Designing a helical binder for FliS

A tryptophan on the last long helix of the target, flanked by small alanines, was the landmark of this site. The target was FliS, a flagellar secretion chaperone from Calditerricola satsumensis, and the binder was a three-helix protein of 71 residues. Every structure and binding effect described here was predicted by computation, not measured.

Target sequence: MNPTMQQYRQQVVQTATPAQLLLMLYDGAIRFTKQAIVATKEKRIQEAHEANLRVQDIVREWMVTLDPSYPIAQNLMALYDYFLHLLIQANVKKDAAPLEELLGYLEELRDAWAQAAKQVAGQMALAEGGAKR

Starting binder: QASKESVKEILKSLVDEAKKADDDDEDDKKKAAELYEELFKASKKMIDRLKRKLLSGDASDEEEEALKSLQ

A model of the two together, with the target as the first chain:
Amino acid sequence: MNPTMQQYRQQVVQTATPAQLLLMLYDGAIRFTKQAIVATKEKRIQEAHEANLRVQDIVREWMVTLDPSYPIAQNLMALYDYFLHLLIQANVKKDAAPLEELLGYLEELRDAWAQAAKQVAGQMALAEGGAKR
Amino acid sequence: QASKESVKEILKSLVDEAKKADDDDEDDKKKAAELYEELFKASKKMIDRLKRKLLSGDASDEEEEALKSLQ
């Protein structure tokens, strides 16, 4: 990567909102879950295994970094633990059904967090929308 | 430990609360914003680690690809 592109990239990352970064984590998990589903259905066992392990790594990172002092953490930990259960079951059984269930949960959470994050920035979004008109 | 049924109830509760952001009621919008702020605080370490990876060049190809969506 040339120096000008690297400097531009650093500015994009440094100005990224916490919401954008959080959604990127969900997008990563969703992408690998979709890859694992496709690989499982096409009986590409090694590819399915590798994609599944990538999602497990992501979810374990979410669990390890979660701050338990906040009330939401108890609910999030229960969800993340169940996500690992689904991933392990899919991997052991070579079955896409638990992954399809997981994908639904991840997409629903991602969309919900995106909506709630817009409300935090909603005053700025309303002002920006007003400026356009 | 957590059953499928209890996990679905937890998920529905979090999703329903977060989607109050779309309600006309200002109290509902405030509750959705407060839920998101709590999520961010509980997840801050994870978010900070991603940011450090992206800045240091240690991010995976998938994390780098996702970075393009910020532009």

Each mutant was built on the working design, the best so far, and compared with it. Substitutions were always in the binder.

1. With tyrosine in place of Lys4, phenylalanine in place of Lys8 and leucine in place of Lys29, the predicted outcome was a loss. In helix 1, Tyr4 reached FliS His85 but gave up a salt bridge to Glu101, and Phe8 lost hold of FliS Tyr105. Leu29 kept its contact with FliS Gln119. The aromatic rings apparently did not replace what the lysines had supplied.

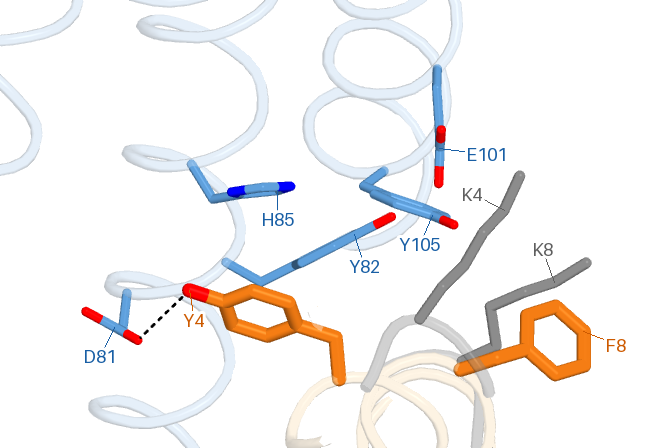
Tyrosine in place of Lys4 and phenylalanine in place of Lys8 near FliS Tyr82, His85, Glu101 and Tyr105, with old side chains gray, new ones orange and target residues blue. In every panel, a dashed line is a polar contact in that particular model; the text counts only contacts that most of the models share.

2. Arginine in place of Tyr36, proline in place of Glu38 and leucine in place of Glu64 were predicted to underperform the working design. Arg36 lost a hydrogen bond to the backbone of FliS Ala19, Pro38 lost one to the backbone of FliS Ile72, and Leu64 could not form the salt bridge to FliS Arg9. Proline may also have strained helix 2.

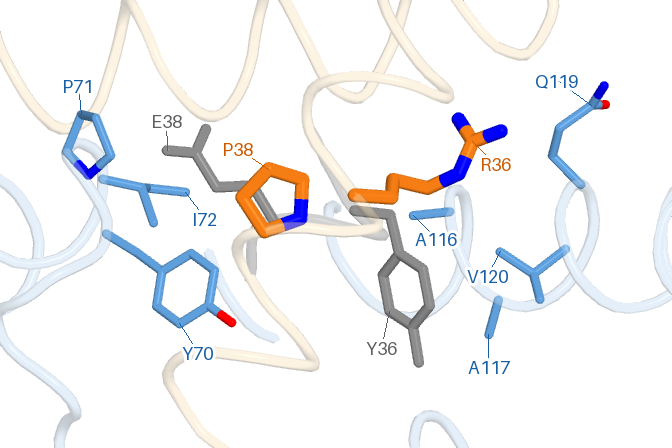
Arginine in place of Tyr36 and proline in place of Glu38, with FliS Tyr70, Ile72, Ala116 and Val120.

3. Given phenylalanine in place of Leu14, asparagine in place of Leu39 and lysine in place of Leu54, one would have expected weaker binding. Phe14 touched more of the target, but Asn39 withdrew from FliS Leu22, Ile72 and Leu76, keeping only Trp113, and Lys54 left FliS Val13. Polar side chains probably suited these greasy patches poorly.

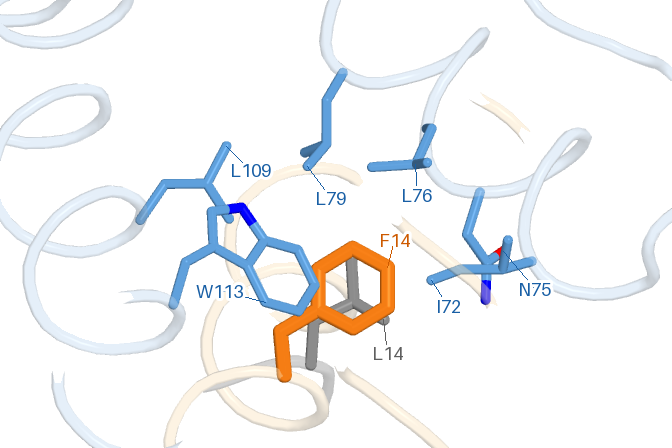
Phenylalanine in place of Leu14 among FliS Ile72, Leu76, Leu79 and Trp113.

4. For histidine in place of Lys29 and valine in place of Phe40, the computed outcome was a wash. His29 still met FliS Gln119 and Val40 still met FliS Pro18, suggesting that position 40 did not need a large ring.

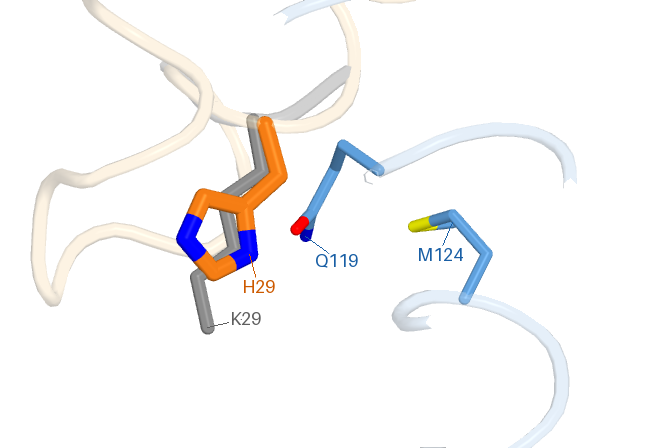
Histidine in place of Lys29 beside FliS Gln119 and Met124.

5. Tyrosine in place of Lys29, methionine in place of Ile47 and leucine in place of Glu63 fell short of the working design in the prediction. Tyr29 shifted from FliS Gln119 to Gln123, Met47 added FliS Pro18, and position 63 remained marginal. Binder Tyr36 came away from FliS Ala19, but the contacts offered no clear cause.

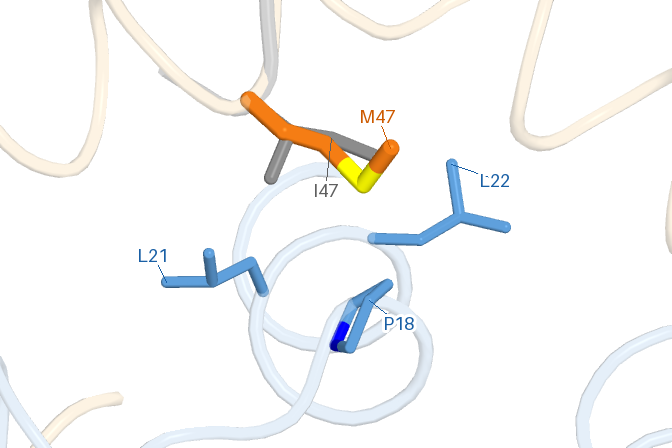
Methionine in place of Ile47 near FliS Pro18, Leu21 and Leu22.

6. A mutant with alanine in place of Met46, valine in place of Glu62 and glycine in place of Ala66 was expected to bind more tightly. Val62 traded a salt bridge to FliS Arg54 for nonpolar contact with that residue, Gly28 and Ile58, while keeping Phe32. Ala46 gave up most of the methionine's contacts, and Gly66 only grazed FliS Met24, Asp27 and Gly28. Smaller side chains may have let helix 3 settle closer, and binder Lys53 gained a salt bridge to FliS Glu61. All three substitutions were carried forward.

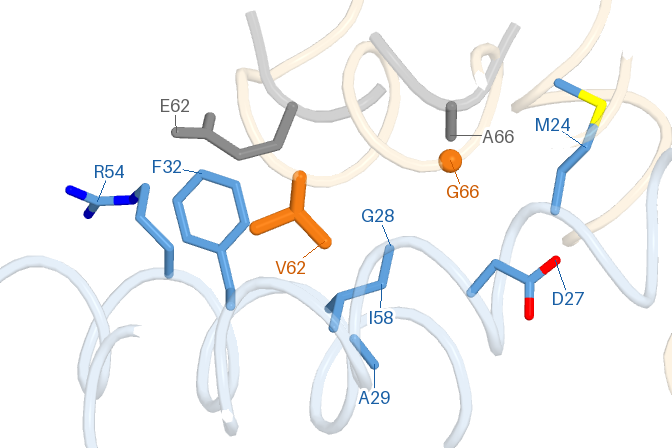
Valine in place of Glu62 and glycine in place of Ala66 near FliS Met24, Gly28, Phe32 and Ile58, with the old binder laid onto the new pose.

7. Histidine in place of Leu11, leucine in place of Ile47 and glutamine in place of Leu54 brought a predicted loss. His11 added a hydrogen bond to FliS Glu108, Leu47 added FliS Leu25, and Gln54 reached FliS Met24 but lost a backbone hydrogen bond to Arg9. Setting polar groups against FliS Leu109 and Val13 may have cost more than the new contacts returned.

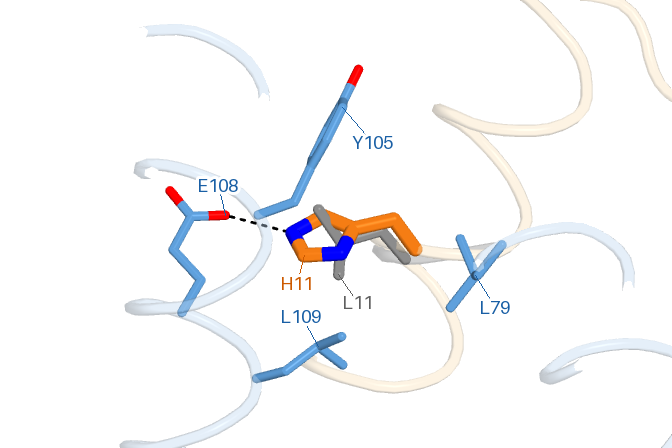
Histidine in place of Leu11 beside FliS Tyr105, Glu108 and Leu109.

8. Leucine in place of Phe40 and leucine in place of Gln71 were computed to outperform the working design. Leu40 kept FliS Pro18 and added Leu22. At the binder's tail, where glutamine had found no lasting partner, Leu71 lay against FliS Tyr8 and Val12. Both extended the hydrophobic interface, so either could have been responsible, and both were kept.

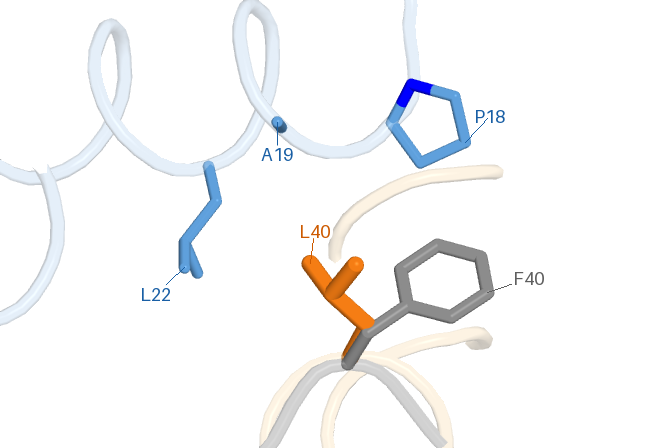
Leucine in place of Phe40 near FliS Pro18, Ala19 and Leu22.

9. With methionine in place of Leu35, proline in place of Leu40 and histidine in place of Arg49, one would have expected far weaker binding. Met35 slipped off FliS Ile72 and hardly reached Trp113, while Pro40 lost FliS Leu22 and only brushed Pro18. His49 reduced a salt bridge with FliS Glu61 to a hydrogen bond. Proline cannot donate a backbone hydrogen bond and plausibly disturbed helix 2.

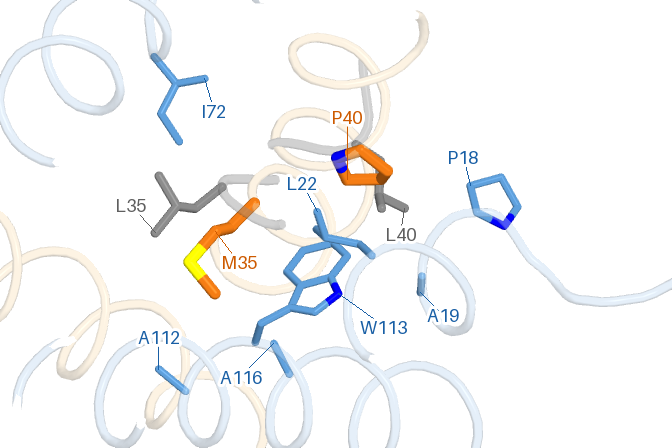
Methionine in place of Leu35 and proline in place of Leu40, with FliS Pro18, Leu22, Ile72 and Trp113.

10. Serine in place of Ala33 and glutamine in place of Leu55 came out even in the prediction. Ser33 gained a hydrogen bond to FliS Gln123, while Gln55 loosened from FliS Val13 and Gln14. The effects were either small or offsetting.

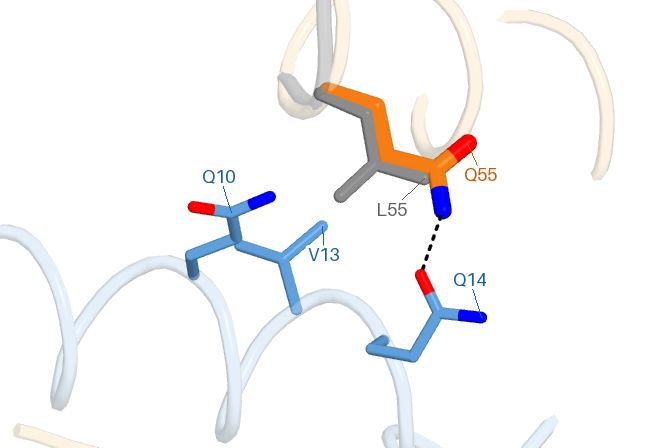
Glutamine in place of Leu55 near FliS Gln10, Val13 and Gln14.

11. Isoleucine in place of Val7 and alanine in place of Gly66 were predicted to underperform the working design. Ile7 added FliS Ala78 to Leu79 and Tyr82. Ala66 pressed on FliS Met24, while binder Asp61 lost FliS Phe32 and binder Ser69 lost its hydrogen bond to FliS Arg31. The restored methyl group may have nudged helix 3 outward.

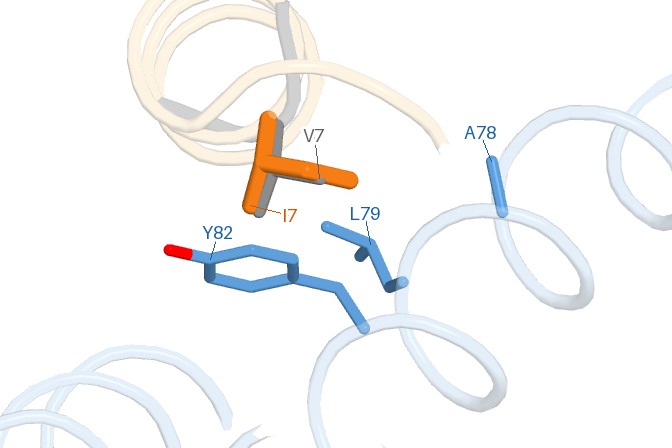
Isoleucine in place of Val7 beside FliS Ala78, Leu79 and Tyr82.

12. With isoleucine in place of Val7, lysine in place of Ala33 and isoleucine in place of Leu39, the expected binding was about as tight as before. Lys33 hydrogen-bonded to FliS Gln123, and Ile39 lost FliS Leu22 but held Ile72, Leu76 and Trp113. Ile7 repeated its earlier contacts, which cast suspicion on Ala66 in the previous mutant.

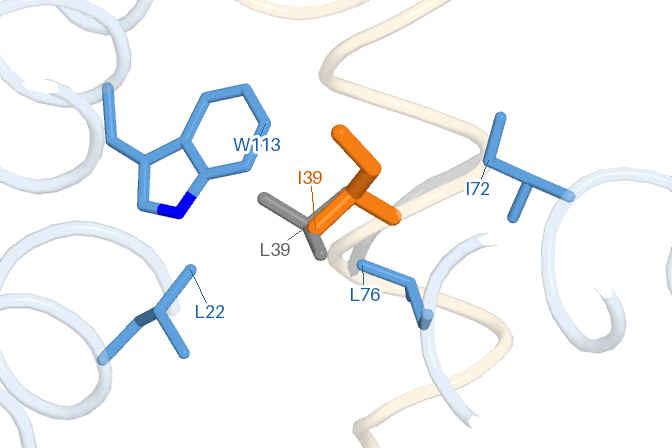
Isoleucine in place of Leu39 among FliS Leu22, Ile72, Leu76 and Trp113.

13. For isoleucine in place of Leu39, alanine in place of Leu50 and glutamate in place of Leu55, the predicted result was neither gain nor loss. Ile39 behaved as before, Ala50 retained only FliS Leu25, and Glu55 only FliS Val13. The contacts did not explain why shedding so much packing cost so little.

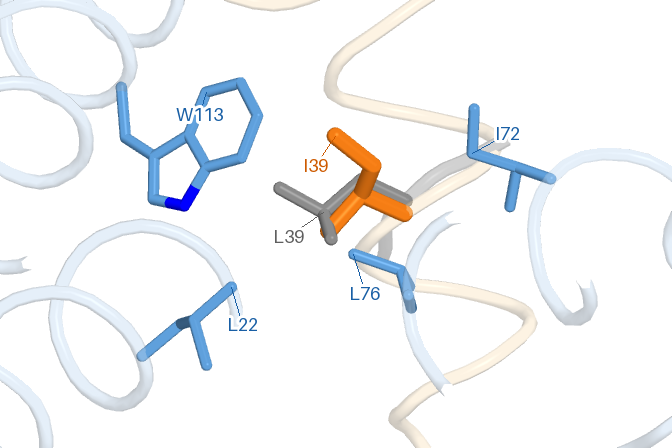
Isoleucine in place of Leu39, with FliS Leu22, Ile72, Leu76 and Trp113.

14. Threonine in place of Lys19 and leucine in place of Asp22 matched the working design in the computation. Thr19 gave up a salt bridge to FliS Asp111 and contact with Ala112 and Gln115, while Leu22 settled against that glutamine. The salt bridge appeared dispensable in this combination.

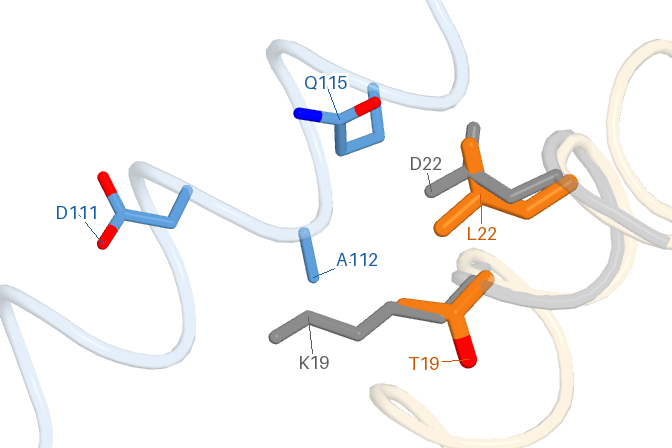
Threonine in place of Lys19 and leucine in place of Asp22 near FliS Asp111, Ala112 and Gln115.

15. Given isoleucine in place of Leu14, lysine in place of Asp22 and alanine in place of Tyr36, one would have expected similar binding. Ile14 moved from FliS Ile72 to Leu109 and Trp113, and Lys22 met FliS Gln115. Of the tyrosine's broad footprint, Ala36 kept only FliS Ala116, so that ring seemed less important than its contacts implied.

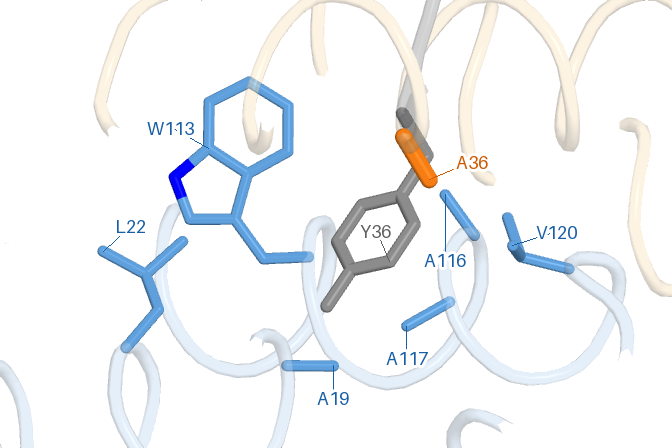
Alanine in place of Tyr36 near FliS Ala19, Trp113, Ala116 and Val120.

16. The computed outcome for leucine in place of Val15 and glycine in place of Ala42 was a loss. Leu15 exchanged FliS Ala112 for Leu109. Gly42 preserved the backbone hydrogen bond with FliS Asp67 but lost contact with Tyr70. Either a poorer fit in helix 1 or a more flexible helix 2 could have been the cause.

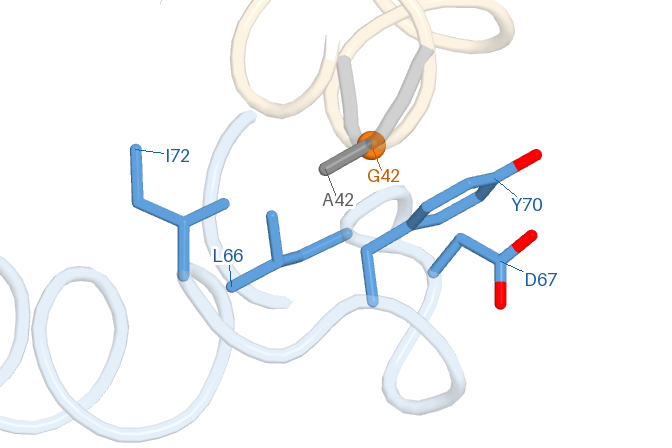
Glycine in place of Ala42 beside FliS Leu66, Asp67 and Tyr70.

17. Tyrosine in place of Ala18 and leucine in place of Glu37 were predicted to trail the working design. Tyr18 added FliS Ile72 and Ala116 to Ala112 and Trp113, but neighbouring binder Lys19 came away from FliS Ala112 and Gln115. Position 37 only skimmed FliS Val120 either way. The rigid ring may have crowded the space beside the tryptophan.

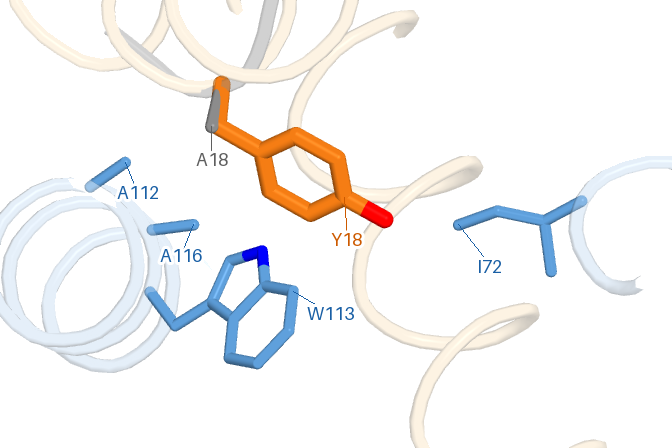
Tyrosine in place of Ala18 among FliS Ile72, Ala112, Trp113 and Ala116.

18. A mutant with arginine in place of Gln1 and isoleucine in place of Leu14 was expected to bind about equally well. Arg1 formed a salt bridge to FliS Asp81, and Ile14 swapped FliS Ile72 for Trp113. An ion pair at an exposed chain end was probably worth little.

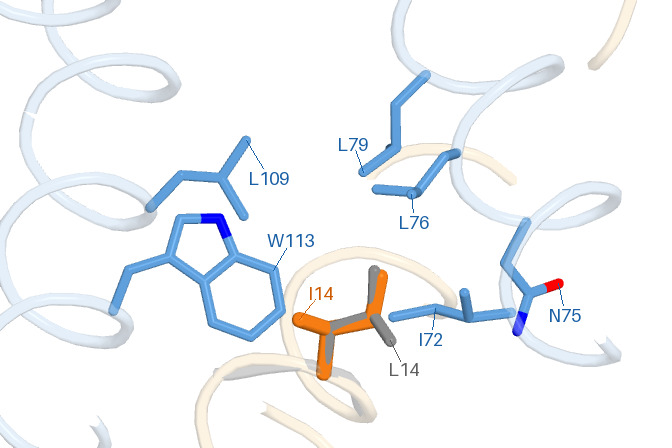
Isoleucine in place of Leu14 near FliS Ile72, Leu109 and Trp113.

19. With leucine in place of Ala18, valine in place of Tyr36 and phenylalanine in place of Leu67, the predicted outcome was a wash. Leu18 added FliS Ala116, Val36 kept FliS Trp113, Ala116 and Ala117, and Phe67 added FliS Val12. Position 18 could apparently accept some growth, at least when position 36 shrank.

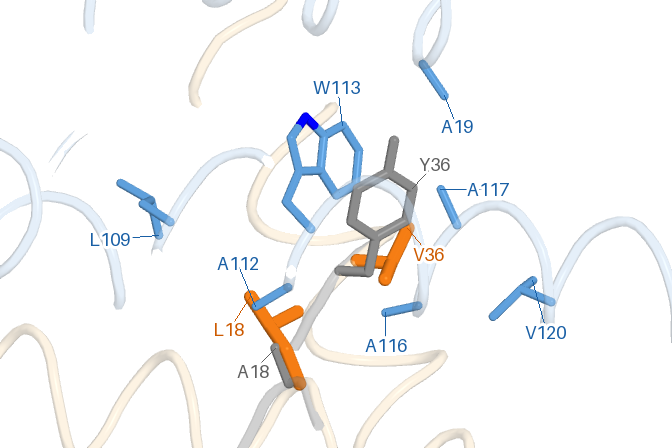
Valine in place of Tyr36 and leucine in place of Ala18 near FliS Ala112, Trp113, Ala116 and Ala117.

The best design overall was mutant 8, which differed from the start by Ala46, Val62, Gly66, Leu40 and Leu71.

Final binder: QASKESVKEILKSLVDEAKKADDDDEDDKKKAAELYEELLKASKKAIDRLKRKLLSGDASDVEEEGLKSLL

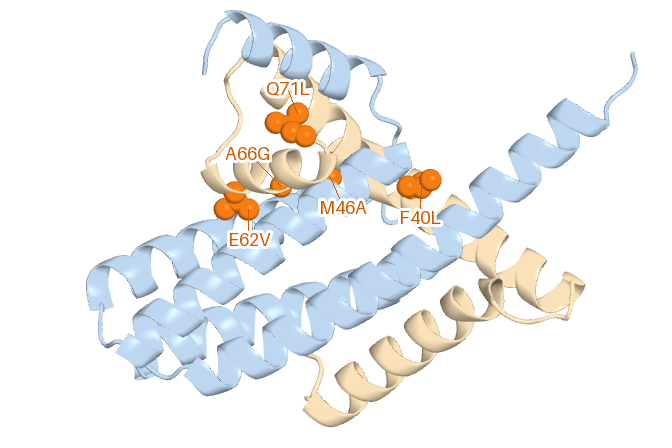
The final complex, with FliS pale blue, the binder pale orange and the side chains that differ from the start as orange spheres.

The predictions favored aliphatic side chains on the target's hydrophobic patches: binder Leu11 against FliS Tyr105 and Leu109, Leu35 and leucine or isoleucine at 39 against FliS Ile72 and Trp113, Leu40 against FliS Pro18 and Leu22, and Leu54 and Leu71 against the target's first helix. Near FliS Gly28 and Phe32 they favored a close fit, with binder Val62 and Gly66, accompanied by Ala46. The best design also kept salt bridges from binder Lys4, Arg49 and Glu64 to FliS Glu101, Glu61 and Arg9, respectively. Binder positions 14, 22, 33, 36 and 55 tolerated more than one side chain.

Because substitutions came in groups, the warnings remained inferences. The predictions disfavored proline in helix 2, polar residues at binder positions 11, 39 and 54, tyrosine at 18, and even a methyl group at 66. Extra contacts alone did not ensure tighter predicted binding.